# Designing a minibinder against a bacterial thioredoxin family protein

The target was a thioredoxin family protein from Betaproteobacteria bacterium.

Target sequence: MPRRSSLNSQASTTSPAMPATACIESAMVVVSCLCAEWCDTCVDYRPGFLALAQKFPDAQFRWIDIEDQADEVGDLEVENFPTIRVTRGSEVLFHGTQLPIHAHLERLLEELFARQGK

Starting binder sequence: QRKYSRKQIIKMIKRIVKFIKKKIRNGNNPNSPPIRRMIRRFARRFDPRGLAEEAYRIFRRIFYN

Here is the predicted structure of the unmutated complex.
Amino acid sequence: MPRRSSLNSQASTTSPAMPATACIESAMVVVSCLCAEWCDTCVDYRPGFLALAQKFPDAQFRWIDIEDQADEVGDLEVENFPTIRVTRGSEVLFHGTQLPIHAHLERLLEELFARQGK
Amino acid sequence: QRKYSRKQIIKMIKRIVKFIKKKIRNGNNPNSPPIRRMIRRFARRFDPRGLAEEAYRIFRRIFYN
Repeated sequence: MPRRSSLNSQASTTSPAMPATACIESAMVVVSCLCAEWCDTCVDYRPGFLALAQKFPDAQFRWIDIEDQADEVGDLEVENFPTIRVTRGSEVLFHGTQLPIHAHLERLLEELFARQGK
Repeated sequence: QRKYSRKQIIKMIKRIVKFIKKKIRNGNNPNSPPIRRMIRRFARRFDPRGLAEEAYRIFRRIFYN
């Protein structure tokens, strides 16, 4: 893989492997599914959710059980399952209940990555 | 070995009770198979450690209050 180089140092470097903004986008997108083991929909949804990560290698996919990872859920409202939360650093790109259909999540992520330049 | 403290059990129960009560307010039958299955799967988290009876007792106190 080609090494990335910073362009901000002298304003005129040769070809950028990655601009500074591109480095930010690749490191920070986290796709979380908030679910519970006691919910059948969650049990059925989990394998395809985790498998979808292969199509989005620049994002981190996380399965968040509201019982086992309660500290991570905090005060978030989880009204139904699955609840999808997509963040970049402290910025929330999406939070909401989704139908348990992996193609819908894939489409959502494609749209979100297009808006973020990836 | 005890997997969950009593405080953790209470927090877990409060969460699932809140979820069940919301589903009932939205028209789901409280005795329906999906809700019964949900409760059973929740209780299974406690069975390997002998905590199921304690969890059920706490659940009933919270659910009916």

Every structure and binding outcome described here came from computational prediction, and none was measured.

## Helix 2 and the contacts around target W38

The first step, I39L in the binder's helix 2, was predicted to strengthen binding. Neither isoleucine nor leucine made a lasting contact with the target, so the contacts did not explain the gain, although leucine generally suits a helix better. This design became the incumbent, the best so far and the basis for the next step.

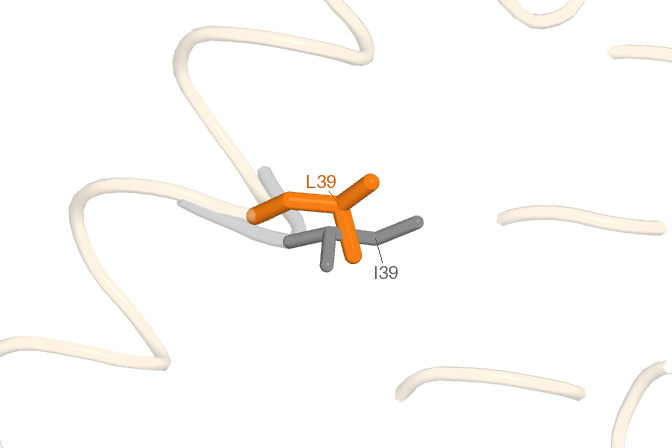
Binder I39L, with the old side chain gray and the new one orange; target residues, blue in close-ups, are too distant to be drawn here. Dashes in these pictures mark polar contacts in a single prediction; only those that persist from model to model count as bonds in the text.

Next came F19L and K22E in helix 1 with R37Q in helix 2, and predicted affinity fell sharply. Binder F19 had rested against target W38, E79, N80 and F81, while K22 and R37 had formed salt bridges with target E79 and D40, respectively. The variant could not be placed reliably and was dropped. Lost aromatic surface, lost charge pairing and repulsion from E79 were all plausible causes.

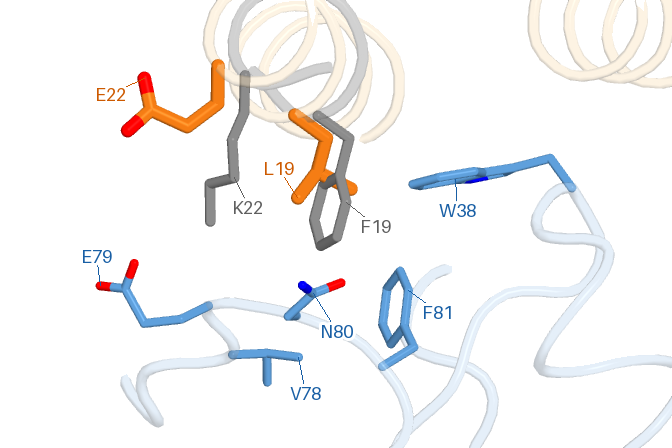
Binder F19L and K22E, laid onto the earlier design's pose, with target W38, E79, N80 and F81.

Combining M12L, R15V, M38L and R41V gave a far poorer predicted binder. In helix 1, M12 had touched target E67 and R15 had paired with its charge. In helix 2, M38 and R41 had lain against target W38, with R41 also bridging to D40. No dependable binding mode remained, perhaps because valine offers neither the reach nor the charge of arginine.

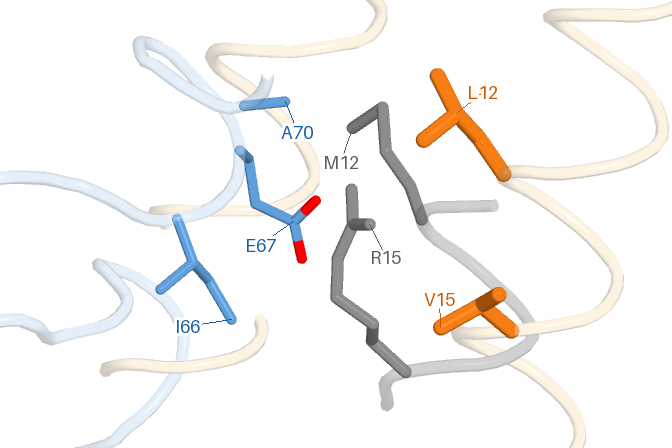
Binder R15V and M12L, overlaid on the earlier pose, with target I66, E67 and A70.

M38Q, tried alone, scored far below the incumbent. Binder M38 had supplied a flexible, nonpolar surface for the ring of target W38, and with glutamine the complex became uncertain. Among these particular neighbours, a polar amide apparently could not stand in for methionine.

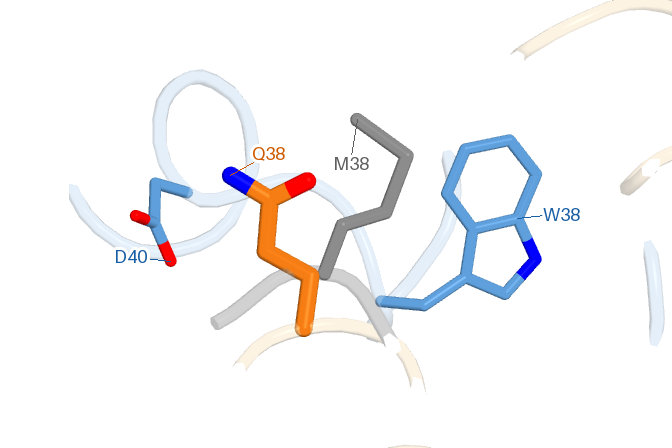
Binder M38Q, overlaid on the earlier pose, with target W38 and D40.

## The acidic patch around target E67 and the helices facing it

The following step combined M12Y, I16K and R45T, and the predicted effect was strongly negative. Binder R45 in helix 2 had formed salt bridges with target E37, D65 and D68 and, like M12, had touched E67. Binder I16 in helix 1 had leaned on target W38. The variant found no convincing position. Threonine probably could not serve the acidic cluster, and lysine may have suited the tryptophan poorly, but these effects were not separated.

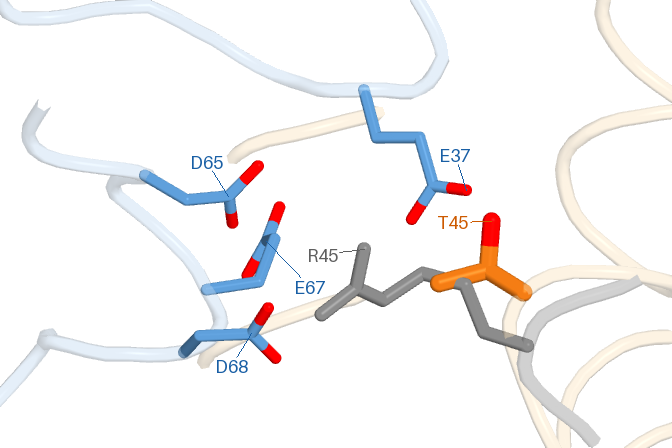
Binder R45T, overlaid on the earlier pose, with target E37, D65, E67 and D68.

R15W, a single substitution in helix 1, was predicted to weaken binding greatly. The arginine had formed a salt bridge with target E67, whereas the tryptophan variant had no trustworthy placement. This suggested that the position needed the charge or slender shape of arginine, which a rigid, neutral ring lacks.

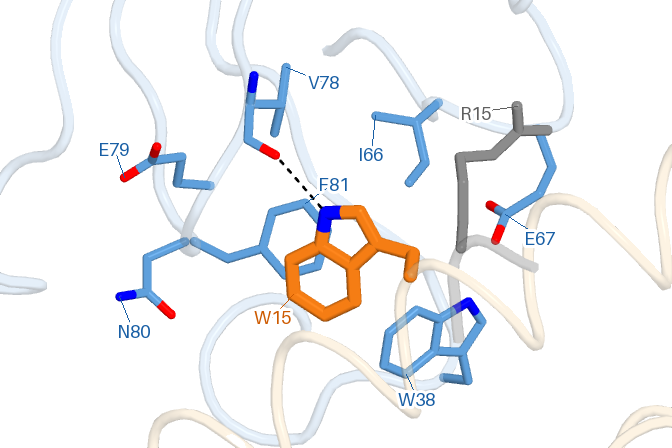
Binder R15W with target W38, I66, E67 and V78 through F81.

With A43M in helix 2, predicted affinity rose. Neither side chain held a steady contact with the target, and the salt bridge from binder K22 to target E79 disappeared, so the contacts left the gain unexplained. A43M joined I39L in the incumbent.

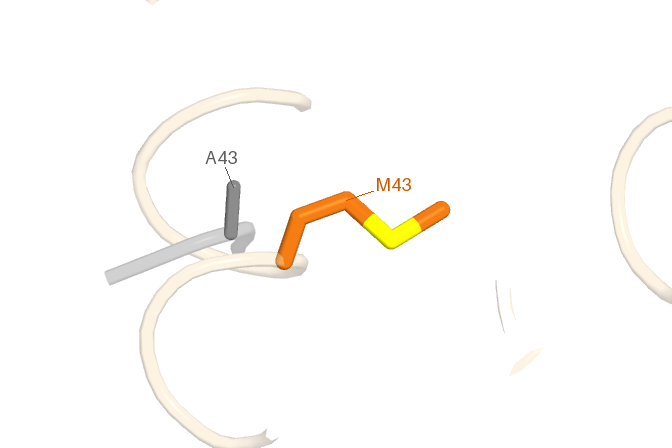
Binder A43M, with no target residue near enough to draw.

## Where both helices meet target W38

R15F, F19L, R41N and R45K together scored far below the new incumbent. Binder R15, R41 and R45 had all paired with target acids, and F19 had nestled against target W38, N80 and F81. The variant had no reliable binding geometry. Another aromatic residue at position 15 recalled R15W, but no single substitution could be blamed.

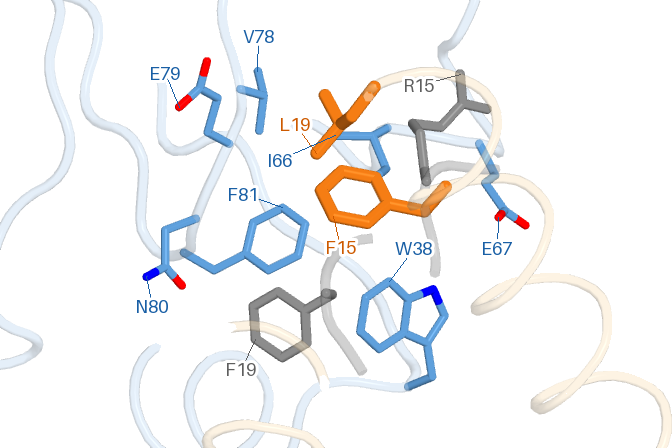
Binder R15F and F19L with target W38, I66, E67 and V78 through F81.

The next step introduced R15E, F19K, R37Y and F42L, and predicted affinity dropped steeply. The two arginines had paired with target E67 and D40, and both phenylalanines had touched target W38. No clear complex emerged. Reversing a charge beside E67 while removing rings from around W38 may have undermined both electrostatic attraction and nonpolar fit.

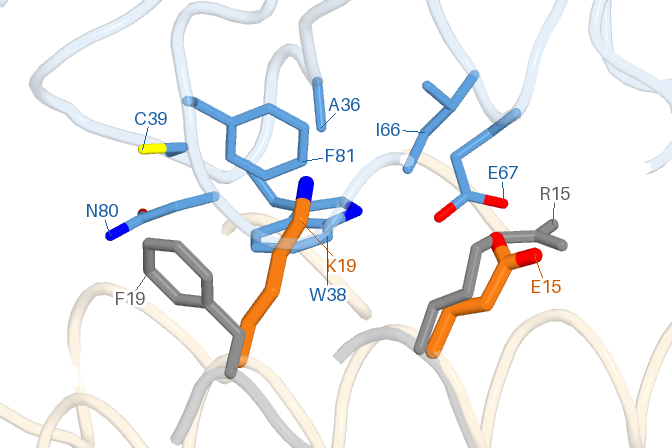
Binder F19K and R15E, overlaid on the earlier pose, with target residues including W38, I66, E67 and F81.

F19H, M38Q and R45K together made a better predicted binder, and all were carried forward. Binder H19 stayed against target W38 but gave up N80 and F81. Binder Q38 touched target W38 and D40 and hydrogen-bonded to the D40 backbone. K45 kept the salt bridges to target E37, D65 and D68 and added one to E67.

Elsewhere, binder Y4 gained a hydrogen bond to target D68, and R15 traded its E67 salt bridge for contact with target I66 and a hydrogen bond to the V78 backbone. Binder R37 lost its close fit against D40 but kept the charge pair. Since M38Q alone had scored far below an earlier incumbent, its effect seemed to depend on its surroundings, which now included H19, M43 and K45.

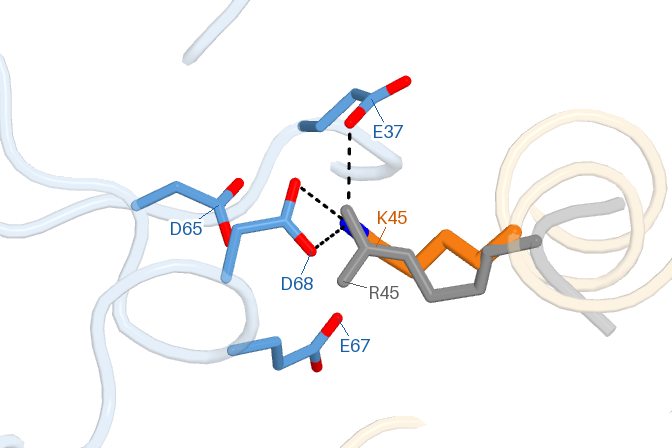
Binder R45K with target E37, D65, E67 and D68.

M12K, I16A, K18R and R37N followed, with a strongly negative predicted effect. Binder M12 had lain against target E67 and I16 against W38, while K18 had only grazed E79 and R37 had paired with D40. The variant could not be positioned with confidence. Alanine may have left a gap beside the tryptophan, and neutral asparagine could not preserve a salt bridge.

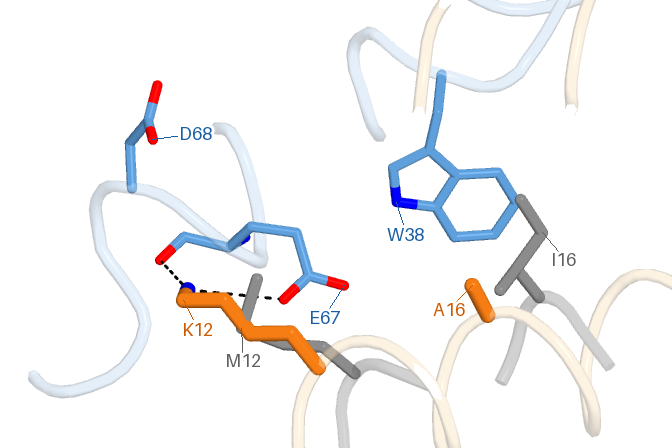
Binder M12K and I16A with target W38, E67 and D68.

A step confined to helix 1, M12L, I16V and H19E, was predicted to weaken binding severely. Binder I16 and H19 had both flanked target W38, with M12 against E67, and no settled arrangement replaced those contacts. Valine offered less surface, and glutamate exchanged a ring for a negative charge facing an acidic target. Either could have contributed, as could M12L.

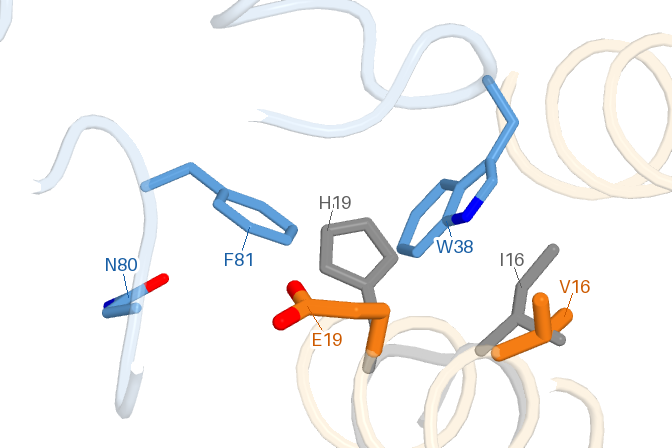
Binder H19E and I16V, overlaid on the earlier pose, with target W38, N80 and F81.

K7A, I16F, P48V and L51Q together scored above the incumbent and replaced it. Of these binder positions, only 16 touched the target steadily, with phenylalanine taking over from isoleucine against W38. Elsewhere, binder Q8 gained a hydrogen bond to the backbone of target E67, and R49 gained a salt bridge to D68. The larger ring may have covered the tryptophan better, although changes within the binder, such as removing proline from helix 2, could also have helped.

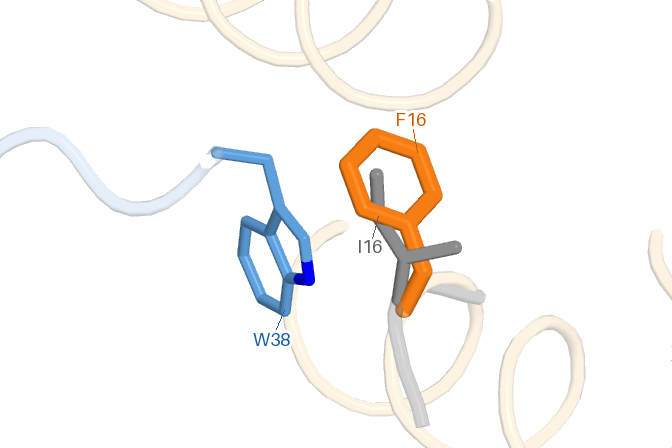
Binder I16F with target W38.

## Polar contacts across the site

With Y4H, Q38S, R41K and R49T, predicted affinity fell a long way. Binder H4, in a loop, lost the tyrosine's hydrogen bond to target D68 and only brushed E67 and A70, while T49 lost the salt bridge to D68. In place of the glutamine's contacts, S38 made only a hydrogen bond to the backbone of target W38. K41 still touched W38 but lacked the arginine's backbone hydrogen bond and D40 salt bridge.

Binder Q8 switched from target E67 to D71, and R15 let go of V78 and F81. New contacts from binder K11 to target D75 and from F42 to E67 evidently did not compensate, and the incumbent stayed.

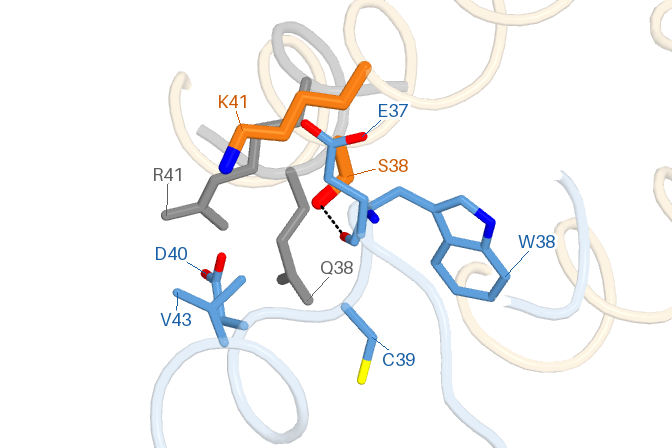
Binder R41K and Q38S with target E37, W38, C39, D40 and V43.

K18E in helix 1 left predicted affinity about the same and was not adopted. The lysine had formed a salt bridge with target E79, whereas glutamate made no persistent contact. That pair appeared dispensable, as salt bridges exposed to water often are.

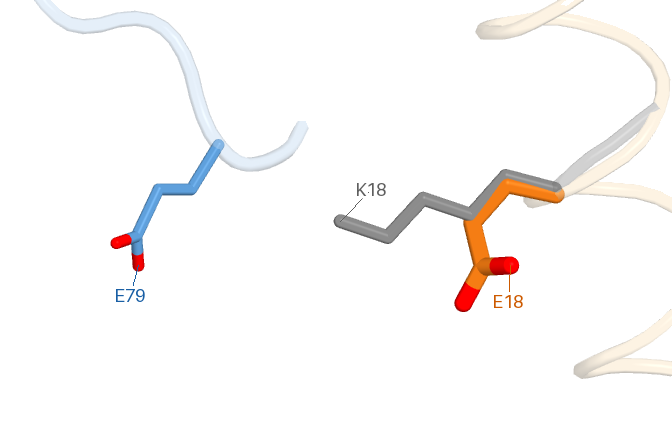
Binder K18E with target E79.

Q8S, also in helix 1, scored roughly level with the incumbent, which kept its glutamine. The shorter serine lost the hydrogen bond to the backbone of target E67 and made no lasting replacement, suggesting that this bond contributed little.

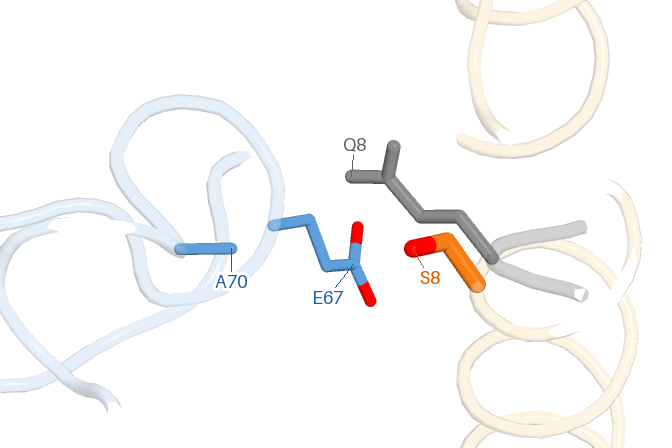
Binder Q8S with target E67 and A70.

K45G in helix 2 produced a much poorer predicted binder and was discarded. The lysine had paired with target E37, D65, E67 and D68, while glycine held no stable contact. Binder Y4 moved from target D68 to E67 and R2 gained a salt bridge to D71, but Q8 lost its hydrogen bond and R15 its contact with target F81. Removing a positive charge from the acidic cluster was the likeliest cause, though glycine may also have loosened the helix.

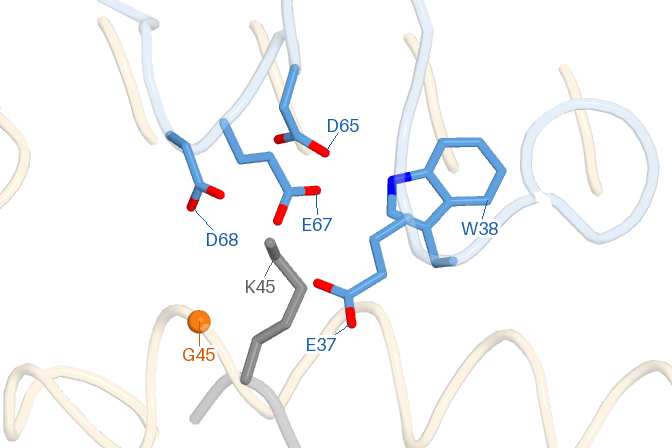
Binder K45G with target E37, W38, D65, E67 and D68.

## The whole interface

The best design overall carried K7A, I16F, F19H, M38Q, I39L, A43M, R45K, P48V and L51Q. It scored far above the starting binder, and its interface was predicted with confidence.

Final binder sequence: QRKYSRAQIIKMIKRFVKHIKKKIRNGNNPNSPPIRRQLRRFMRKFDVRGQAEEAYRIFRRIFYN

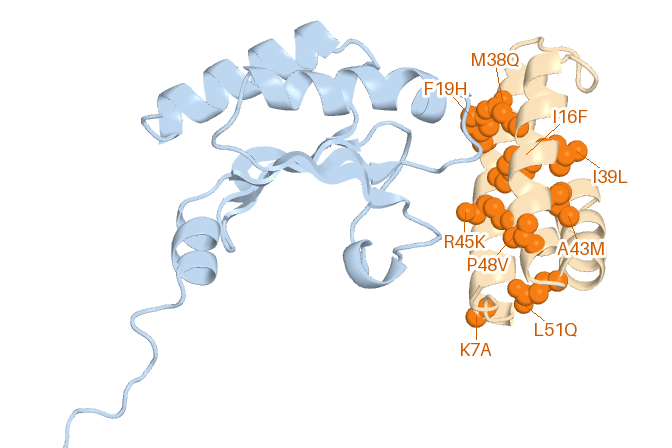
The final complex, with the target pale blue, the binder pale orange and side chains that differ from the start shown as orange spheres.

The predictions favored a binder that surrounded target W38, using F16 and H19 from helix 1 and Q38, R41 and F42 from helix 2. The best design had rings at 16, 19 and 42, and variants with smaller or charged residues there scored poorly, though always alongside other substitutions. Glutamine at binder position 38 reached the target backbone but was favored only in combination.

Around the tryptophan, the predictions favored long, positively charged side chains: lysine or arginine at 45 for target E37, D65 and D68, arginines at 37 and 41 for D40, and arginine at 15, which finally lay against I66, V78 and F81. Single substitutions supported positions 15 and 45 most directly. Binder Y4 and R49 added polar contacts to target D68 that were never tested separately, while positions 8 and 18 tolerated the changes tried. The predictions argued against an aromatic residue at 15, a small neutral one at 45, stripping positive charge from beside target D40, and thinning the cover over target W38.